Target, a DUF6705 domain-containing protein from Flavobacteriales: MKSIFLTLLLFVSTFFNAQTVDIKSPNIPADMPAGSYIKDIDGDFDKFTGTWVWNNGGQNVTFKIQKVTRYLDPEFNNYSDFVIGDYSYTNNRIIIVNTINTTTDPNPDFHPMFSAWPTDNKLEFTFKDVIIQKDDCIAVFEFLPGTTTQMKLILKNRGGIKGVLVPEGGSIDVPQTNPDFTIPNNIILTKQ

Starting minibinder: DEEERKKNGYRRRRIIRLLGRLDSLGGDDEEVKERIMEQIRKILEKAGVSEEVIELFLRLIEEAMRLKNEDPEEYENYRDRVYQMLSVIFKKN

Folding the sequences together gives this model.
């Protein structure tokens, strides 16, 4: 009886100690009380959201960046803010790739782009090149000086790591990614 | 198997956020760094990652943080390698 009552008190106490913390805080602990919220308090993601377009001749590249708020992490029972992204590429009216509006589920696993670490004028996403299934690349969006409506996009590969020593006296390799992307890189996007 | 894929997705995203926090630290934040590194270890342990792989991953992060102040160009290469190893650990394709 006392053990059950004490267990219930601990559970209730945990619930009542839930807190909201700034996503930019360097001291967010992994063991926050259940129901806690890692929030984009200053709205640093907001300026990056929307539809961003590059046109050149018969080519179109479109990115759709969406903010997801108070998303439940069921393993840690905490909520957080982040951004997801989708993209399309059309050449001479032929759709080469399109992930935009292919799902309404905000789960980042269903989107080629994810970010959870806002900065001032630059936002980095994990990026998947969907045509060639090249995952965990980087997409960097950075505002041009003096504007809120134009960003430069840079796509980056990750390098492989060879010869990482293991405790037992051997090594492992981390695979390298294909260096090319199937959409135009180093382009200027304009907010629609 | 779908549930395990979802759990690994959450774990990977949680570690990506922690790596971003490490990237924002100043020079004398050793206690905060240690806490973040322990959080990463706990997530990997919960995911069933071997101690051998966990130690390799954490050492790679330590080297990247050392390079940040000493060789910014090489730091960016090592930071990319940390994210690549994370992808291998969770086998996202």
């Amino acid at each position: 009886m006392k053990s059950i009552f004490l267990t219930l008190l601990l559970f209730v106490s945990t619930f009542f100690n839930a807190q909201t913390v700034d996503i930019k805080s360097p001291n967010i602990p992994a063991d926050m009380p259940a129901g806690s919220y890692i929030k984009d308090i200053d709205g640093d993601f907001d300026k990056f959201t929307g539809t961003w377009v590059w046109n050149n001749g018969g080519q179109n590249v479109t990115f759709k960046i969406q903010k997801v708020t108070r998303y439940l992490d069921p393993e840690f029972n905490n909520y957080s803010d982040f951004v997801i992204g989708d993209y399309s590429y059309t050449n001479n009216r032929i759709i080469i790739v399109n992930t935009i509006n292919t799902t309404t589920d905000p789960n980042p696993d269903f989107h080629p782009m994810f970010s959870a670490w806002p900065t001032d004028n630059k936002l980095e996403f994990t990026f998947k090149d969907v045509i060639i299934q090249k995952d965990d690349c980087i997409a960097v969006f950075e505002f041009l000086p003096g504007t809120t409506t134009q960003m430069k996009l840079i796509l980056k590969n990750r390098g492989g790591i060879k010869g990482v020593l293991v405790p037992e006296g051997g090594s492992i390799d981390v695979p390298q990614t294909n260096p090319d992307f199937t959409i135009p890189n180093n382009i200027i996007l304009t907010k629609q | 198997d779908e549930e395990e894929r979802k759990k690994n997705g959450y774990r990977r995203r949680r570690i990506i956020r922690l790596l971003g926090r490490l990237d924002s630290l100043g020079g004398d934040d050793e206690e905060v760094k240690e806490r973040i590194m322990e959080q990463i270890r706990k997530i990997l342990e919960k995911a069933g990652v071997s101690e051998e792989v966990i130690e390799l991953f954490l050492r790679l992060i330590e080297e990247a943080m050392r390079l940040k102040n000493e060789d910014p160009e090489e730091y960016e290469n090592y930071r990319d390698r940390v994210y690549q190893m994370l992808s291998v650990i969770f086998k996202k394709n």

The site combined acidic, nonpolar and basic patches of the target. Binder helix 1 ran past the acidic D73, E75, D109 and D136 and the rings of F114 and W117. Helix 2 lay against P26, P29, A30 and F76, helix 3 touched L165, and helix 4 faced E124, D136, R158 and I161. All structures, and all judgments of whether binding rose, fell or held, were computed rather than measured.

Round 1 paired the binder replacements R14Q and Q84E. R14 had rested against target F76, and Q84 against target R158. Predicted binding was essentially unchanged, and the starting design remained the running best. Both contacts survived, and E84 also reached target I161. The new acid formed no salt bridge with R158, while binder D80 lost its own.

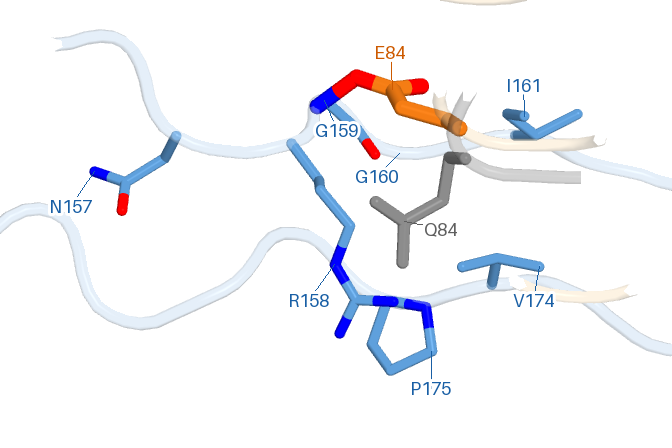
Q84E near target R158 and I161, with the old side chain gray, the new one orange and the target's residues blue. Throughout, dashed lines are the polar contacts of just the one model drawn; the text follows the consensus of the predictions, so the two can differ.

Round 2 tried Q39E in helix 2, where the glutamine lay against target P29 and A30. Predicted affinity held level, and the replacement was not kept. Glutamate touched the same residues, suggesting that this contact depended more on shape than on charge.

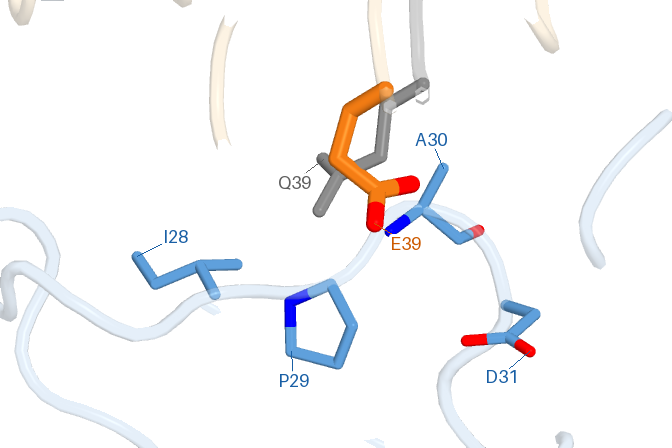
Q39E beside target P29, A30 and D31.

In round 3, I36W replaced a helix 2 residue with no lasting target contact. Predicted binding stayed about the same, so isoleucine remained. The tryptophan reached target P26, but binder D23 came near the like-charged target E124 and binder Y83 left target R158, possibly offsetting the gain.

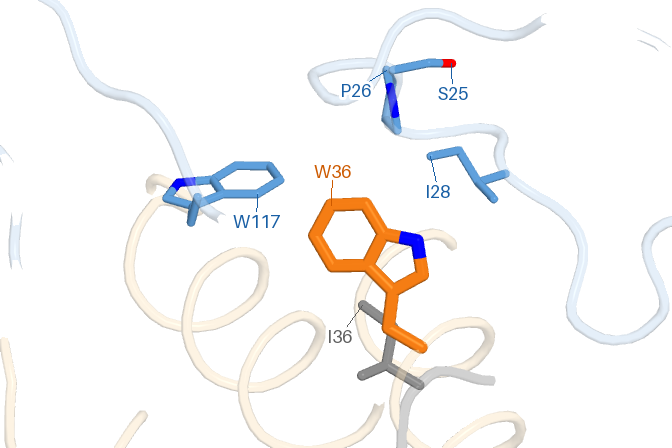
I36W near target P26, I28 and W117.

Round 4 made R13K in helix 1. The arginine touched target P108 and F114 and formed a salt bridge with D109. The replacement was predicted to preserve binding and was not adopted. Lysine, also long and positive, reproduced all these interactions.

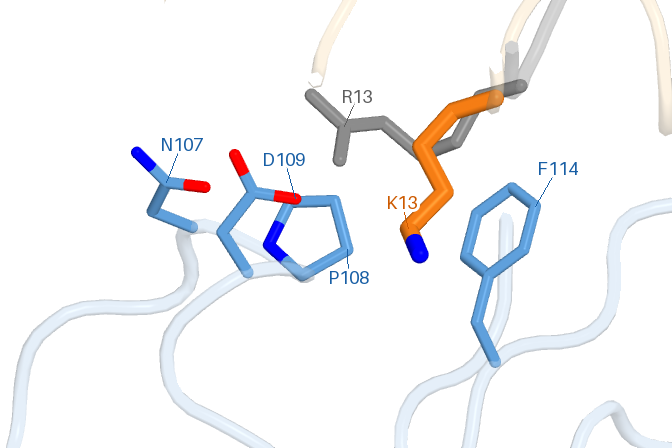
R13K with target P108, D109 and F114.

Round 5 tested R79Q in helix 4, where the arginine formed a salt bridge with target E124. Predicted affinity hardly moved, and R79 stayed. Glutamine lost the bridge and only grazed target R158. The ion pair apparently contributed little, as is common when water competes for both charges.

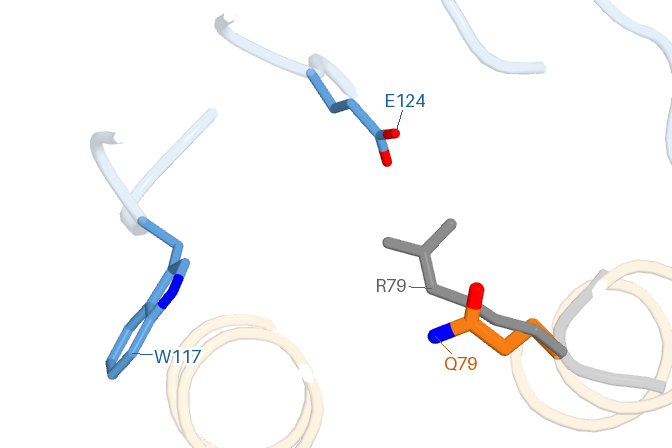
R79Q near target W117 and E124.

Round 6 combined L25V, at a loop residue without a persistent target contact, with R79K, at the partner of target E124. Again predicted binding was about the same, and neither was retained. V25 brushed target P26, and K79 kept the salt bridge. Position 79 thus seemed to tolerate either a positive or a neutral polar residue.

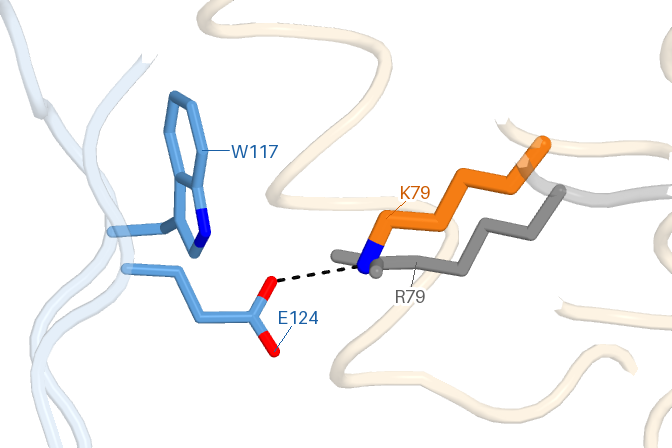
R79K near target W117 and E124.

Round 7 introduced E52A in helix 3, at a glutamate that did not regularly touch the target. No appreciable change in affinity was predicted, leaving the running best as it was. Alanine likewise found no partner. Binder L56 lost contact with target L165, and binder D80 its bridge to target R158, at no evident cost.

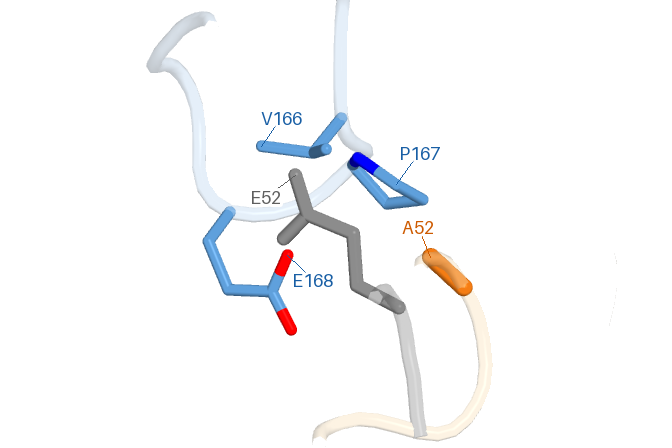
E52A near target V166, P167 and E168.

Round 8 brought together Y10L, Q39Y, E76K and Y83H. On the target, Y10 had touched D73 and P74, Q39 had touched P29 and A30, E76 had skimmed K156, and Y83 had lain against R158. The set left predicted binding about level and was put aside. L10 met target Y71, Y39 met A30 and F76, and H83 stayed against R158, while K76 had no partner. Binder R14 gained a salt bridge to target D73, but binder R13 and R79 lost theirs, so gains and losses may have cancelled.

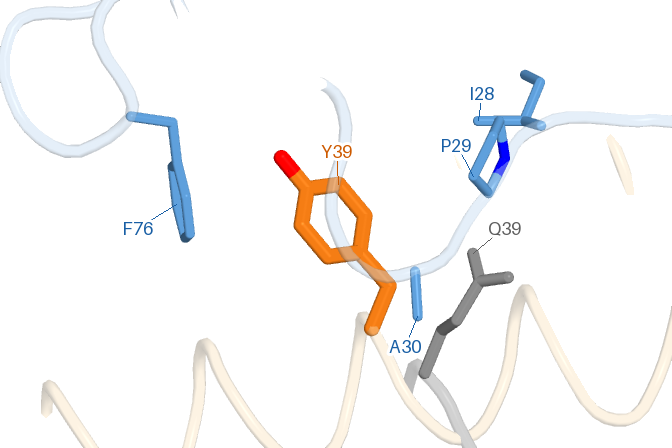
Q39Y among target I28, P29, A30 and F76.

Round 9 tried R13H, at the arginine that touched target P108 and F114 and paired with D109. Predicted affinity rose, and this design became the running best. Histidine gave up the salt bridge but kept both other contacts, reached target F82 and hydrogen-bonded to S115. Elsewhere, binder K6 engaged target D105 and F110. Since lysine had merely matched arginine, a compact ring capable of hydrogen bonding probably suited this partly aromatic spot better than a flexible cation.

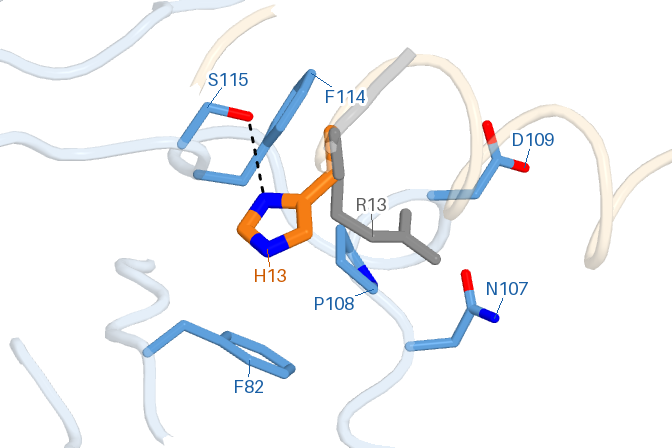
R13H among target F82, P108, D109, F114 and S115.

Round 10 made R12S next door, where the arginine formed salt bridges with target D135 and D136. Predicted affinity fell sharply, and R12 was retained. Serine made no lasting contact, and binder R17, Q39 and D80 lost hydrogen bonds to the target backbone. Short and uncharged, serine could not pair with the adjacent aspartates, which probably anchored this part of helix 1.

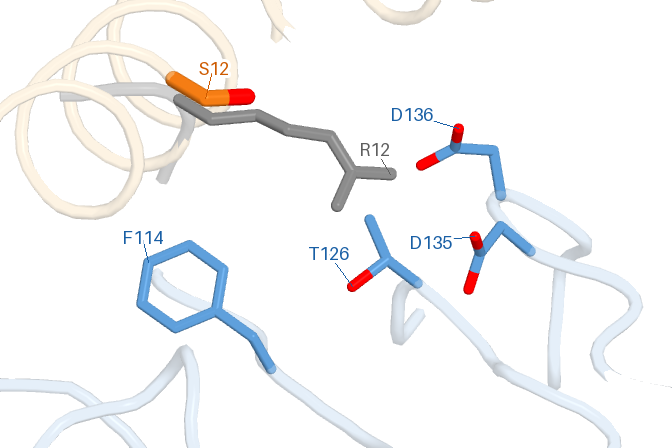
R12S near target F114, D135 and D136.

Round 11 combined K6A and G20L in helix 1. K6 had a salt bridge to target D105, a backbone hydrogen bond to N107 and contacts with N107 and F110, whereas G20 only grazed W117. The pair was predicted to impair binding and was discarded. A6 lost all of the lysine's interactions, and L20 pressed against target E124. Either the missing lysine or the greasy bulk beside a carboxylate could have been responsible.

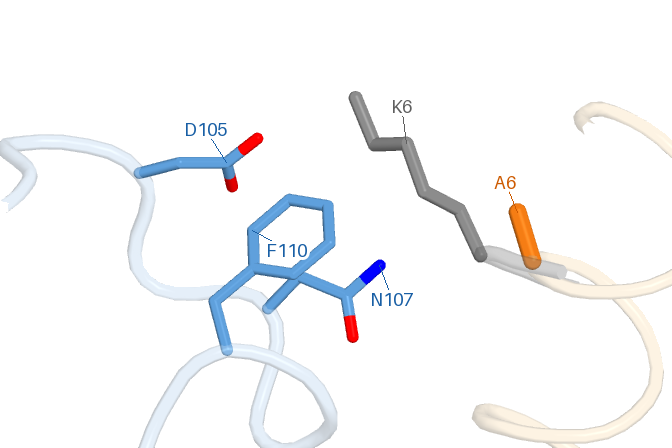
K6A near target D105, N107 and F110.

In round 12, R35E reversed the charge of a helix 2 residue that hydrogen-bonded to target N27. Predicted binding was improved, and E35 joined the running best. The glutamate bonded instead to the backbone of target A30. A carboxylate is a good acceptor for a backbone NH, which may have helped, though trading one hydrogen bond for another did not fully explain the gain.

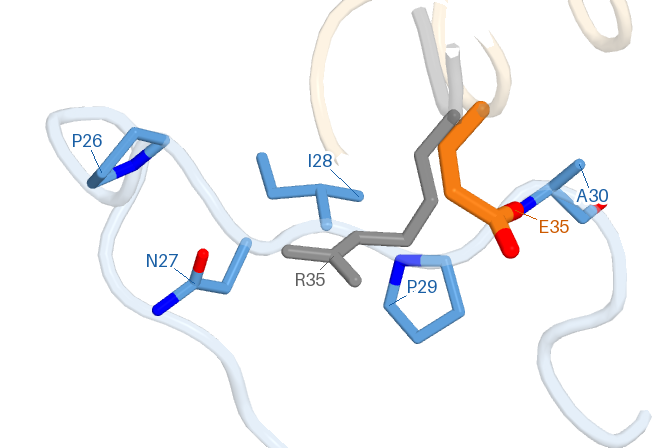
R35E along the target segment from P26 to A30.

Round 13 paired R21K with K42L. R21 had lain against target I28 and W117, while K42 had touched target F76 and formed a salt bridge with D31. Predicted affinity was little changed, and neither was carried forward. K21 exchanged its contacts for a hydrogen bond to the backbone of target S25. L42 kept F76 without the bridge, suggesting that this ion pair was dispensable.

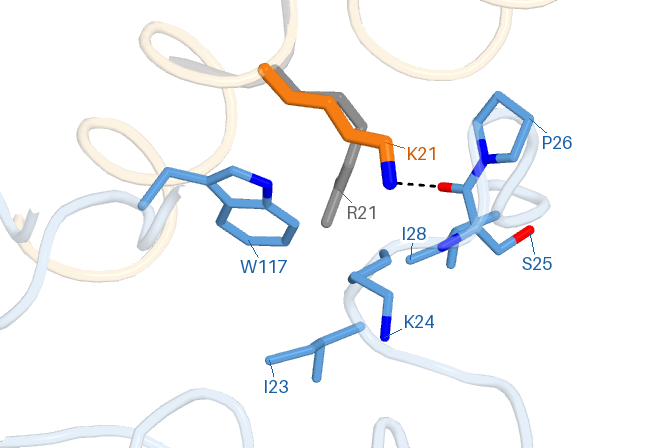
R21K near target S25, I28 and W117.

Round 14 tested R17M with Q84K. R17 had touched target I23 and W117 and hydrogen-bonded to the backbone of D81, and Q84 had touched target I161. Together they were expected to enhance affinity, and both entered the running best. M17 settled against target S115, A116 and W117, while K84 kept I161 and reached V174. Methionine may have fitted beside the tryptophan without the cost of burying a charge, and lysine's long stem could cover nonpolar surface, but their contributions were not separated.

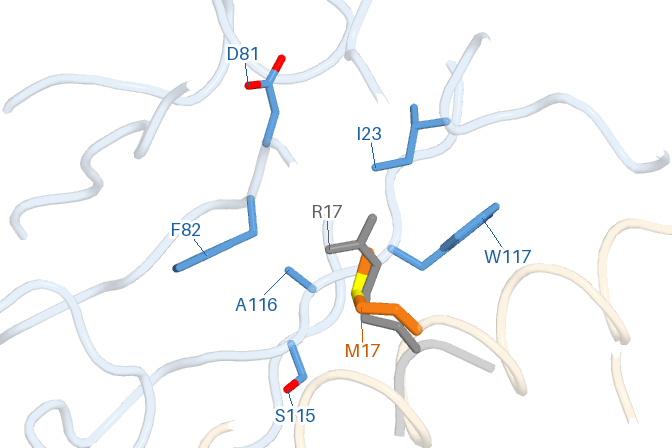
R17M near target I23, S115, A116 and W117.

Round 15 combined Y10L, Q39Y, Y83H and K92R. On the target, Y10 then touched Y71, D73, F82 and P108 and hydrogen-bonded to S80. Q39 touched A30 and bonded to the I28 backbone, Y83 lay against R158, and K92, in the terminal loop, had no regular partner. Predicted affinity rose, and all four were carried forward.

L10 kept target Y71 and D73. Y39 spread across I28, P29, A30 and F76 and hydrogen-bonded to N78, while H83 added a hydrogen bond to R158. R92 formed a salt bridge with D135, bonded to the backbones of D109 and H111, and touched F114. Its many new interactions made R92 a plausible contributor, especially as the other three had brought no predicted gain in round 8. That round, however, included E76K and began from a different design, so the credit remained shared.

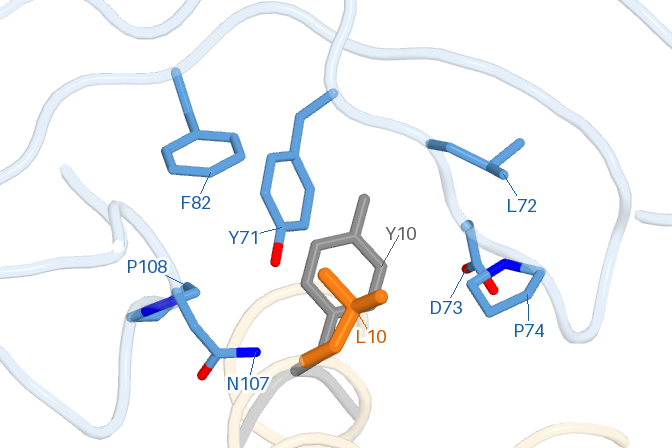
Y10L near target Y71, D73, F82 and P108.

Round 16 made N77D in helix 4, at an asparagine with no sustained target contact. The replacement was predicted to impair binding and was dropped. Aspartate did not engage the target either, yet binder H13 lost target F82 and its hydrogen bond to S115, shifting toward D109 and F114. The contacts did not explain how the added charge would cause this.

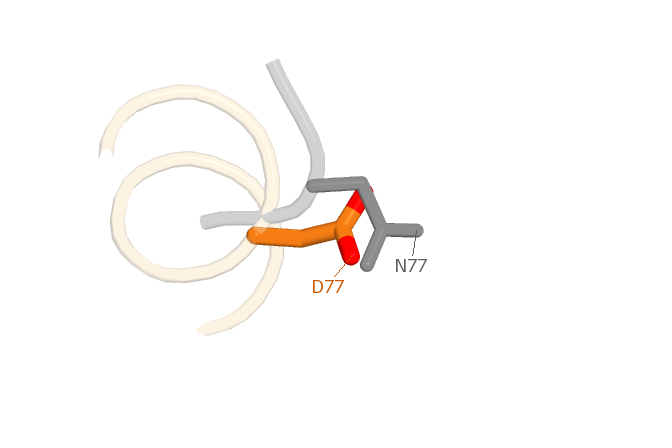
N77D, with no target residue close enough to be drawn.

Round 17 introduced K46R, S50I, R81Q and R92I. On the target, K46 had touched E75 and F76, S50 had brushed P167, R81 had touched I161, and R92 had engaged D109, H111, F114 and D135. Predicted binding was greatly reduced, and the running best stood. The binder shifted position. R46 and Q81 kept their neighbors, with R46 adding a hydrogen bond to the target E75 backbone, but I50 and I92 had no lasting contacts. Binder R5 and K6 also lost their salt bridges. Removal of the R92 network was a likely cause, though it was not tested alone.

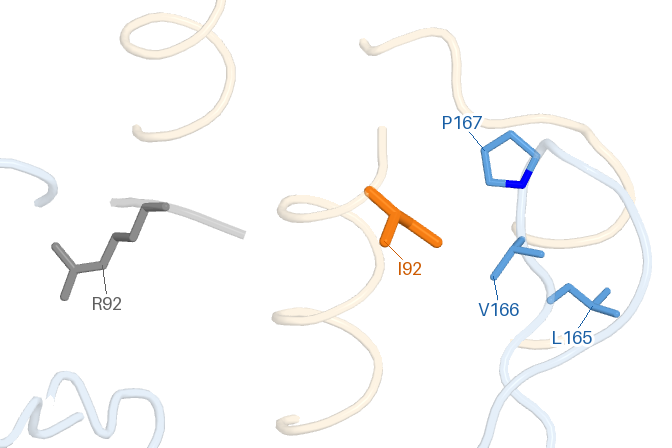
R92I, with the old binder laid onto the new pose and target L165, V166 and P167 drawn.

The best design overall came from round 15 and carried Y10L, R13H, R17M, R35E, Q39Y, Y83H, Q84K and K92R. Its predicted binding was far better than that of the start, and its interface was modelled with confidence.

Final minibinder: DEEERKKNGLRRHRIIMLLGRLDSLGGDDEEVKEEIMEYIRKILEKAGVSEEVIELFLRLIEEAMRLKNEDPEEYENYRDRVHKMLSVIFKRN

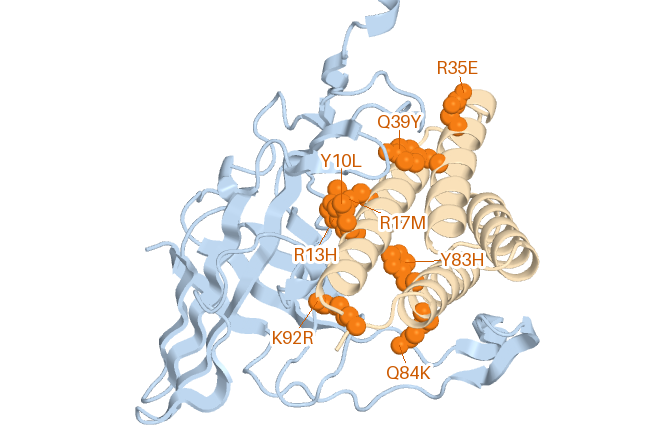
The final complex, with the target pale blue, the binder pale orange and the side chains that differ from the start shown as orange spheres.

The predictions favored a binder that met the target's aspartates with long positive side chains. The clearest case was R12, facing target D135 and D136. R92 beside target D135 and K6 beside target D105 fitted the same pattern, although they were only changed in combinations. Charge was not favored everywhere: position 13 did best with histidine among target F82, P108 and S115, and position 79 did not need its salt bridge. Glutamate was preferred to arginine at 35.

With less certainty about each residue, the predictions also favored leucine at 10 against target Y71, methionine at 17 against W117, tyrosine at 39 between P29 and F76, and histidine at 83 and lysine at 84 along R158 and I161. They argued against a short, neutral residue at 12, aspartate at 77, alanine at 6 together with leucine at 20, and the combination that stripped arginine from 92.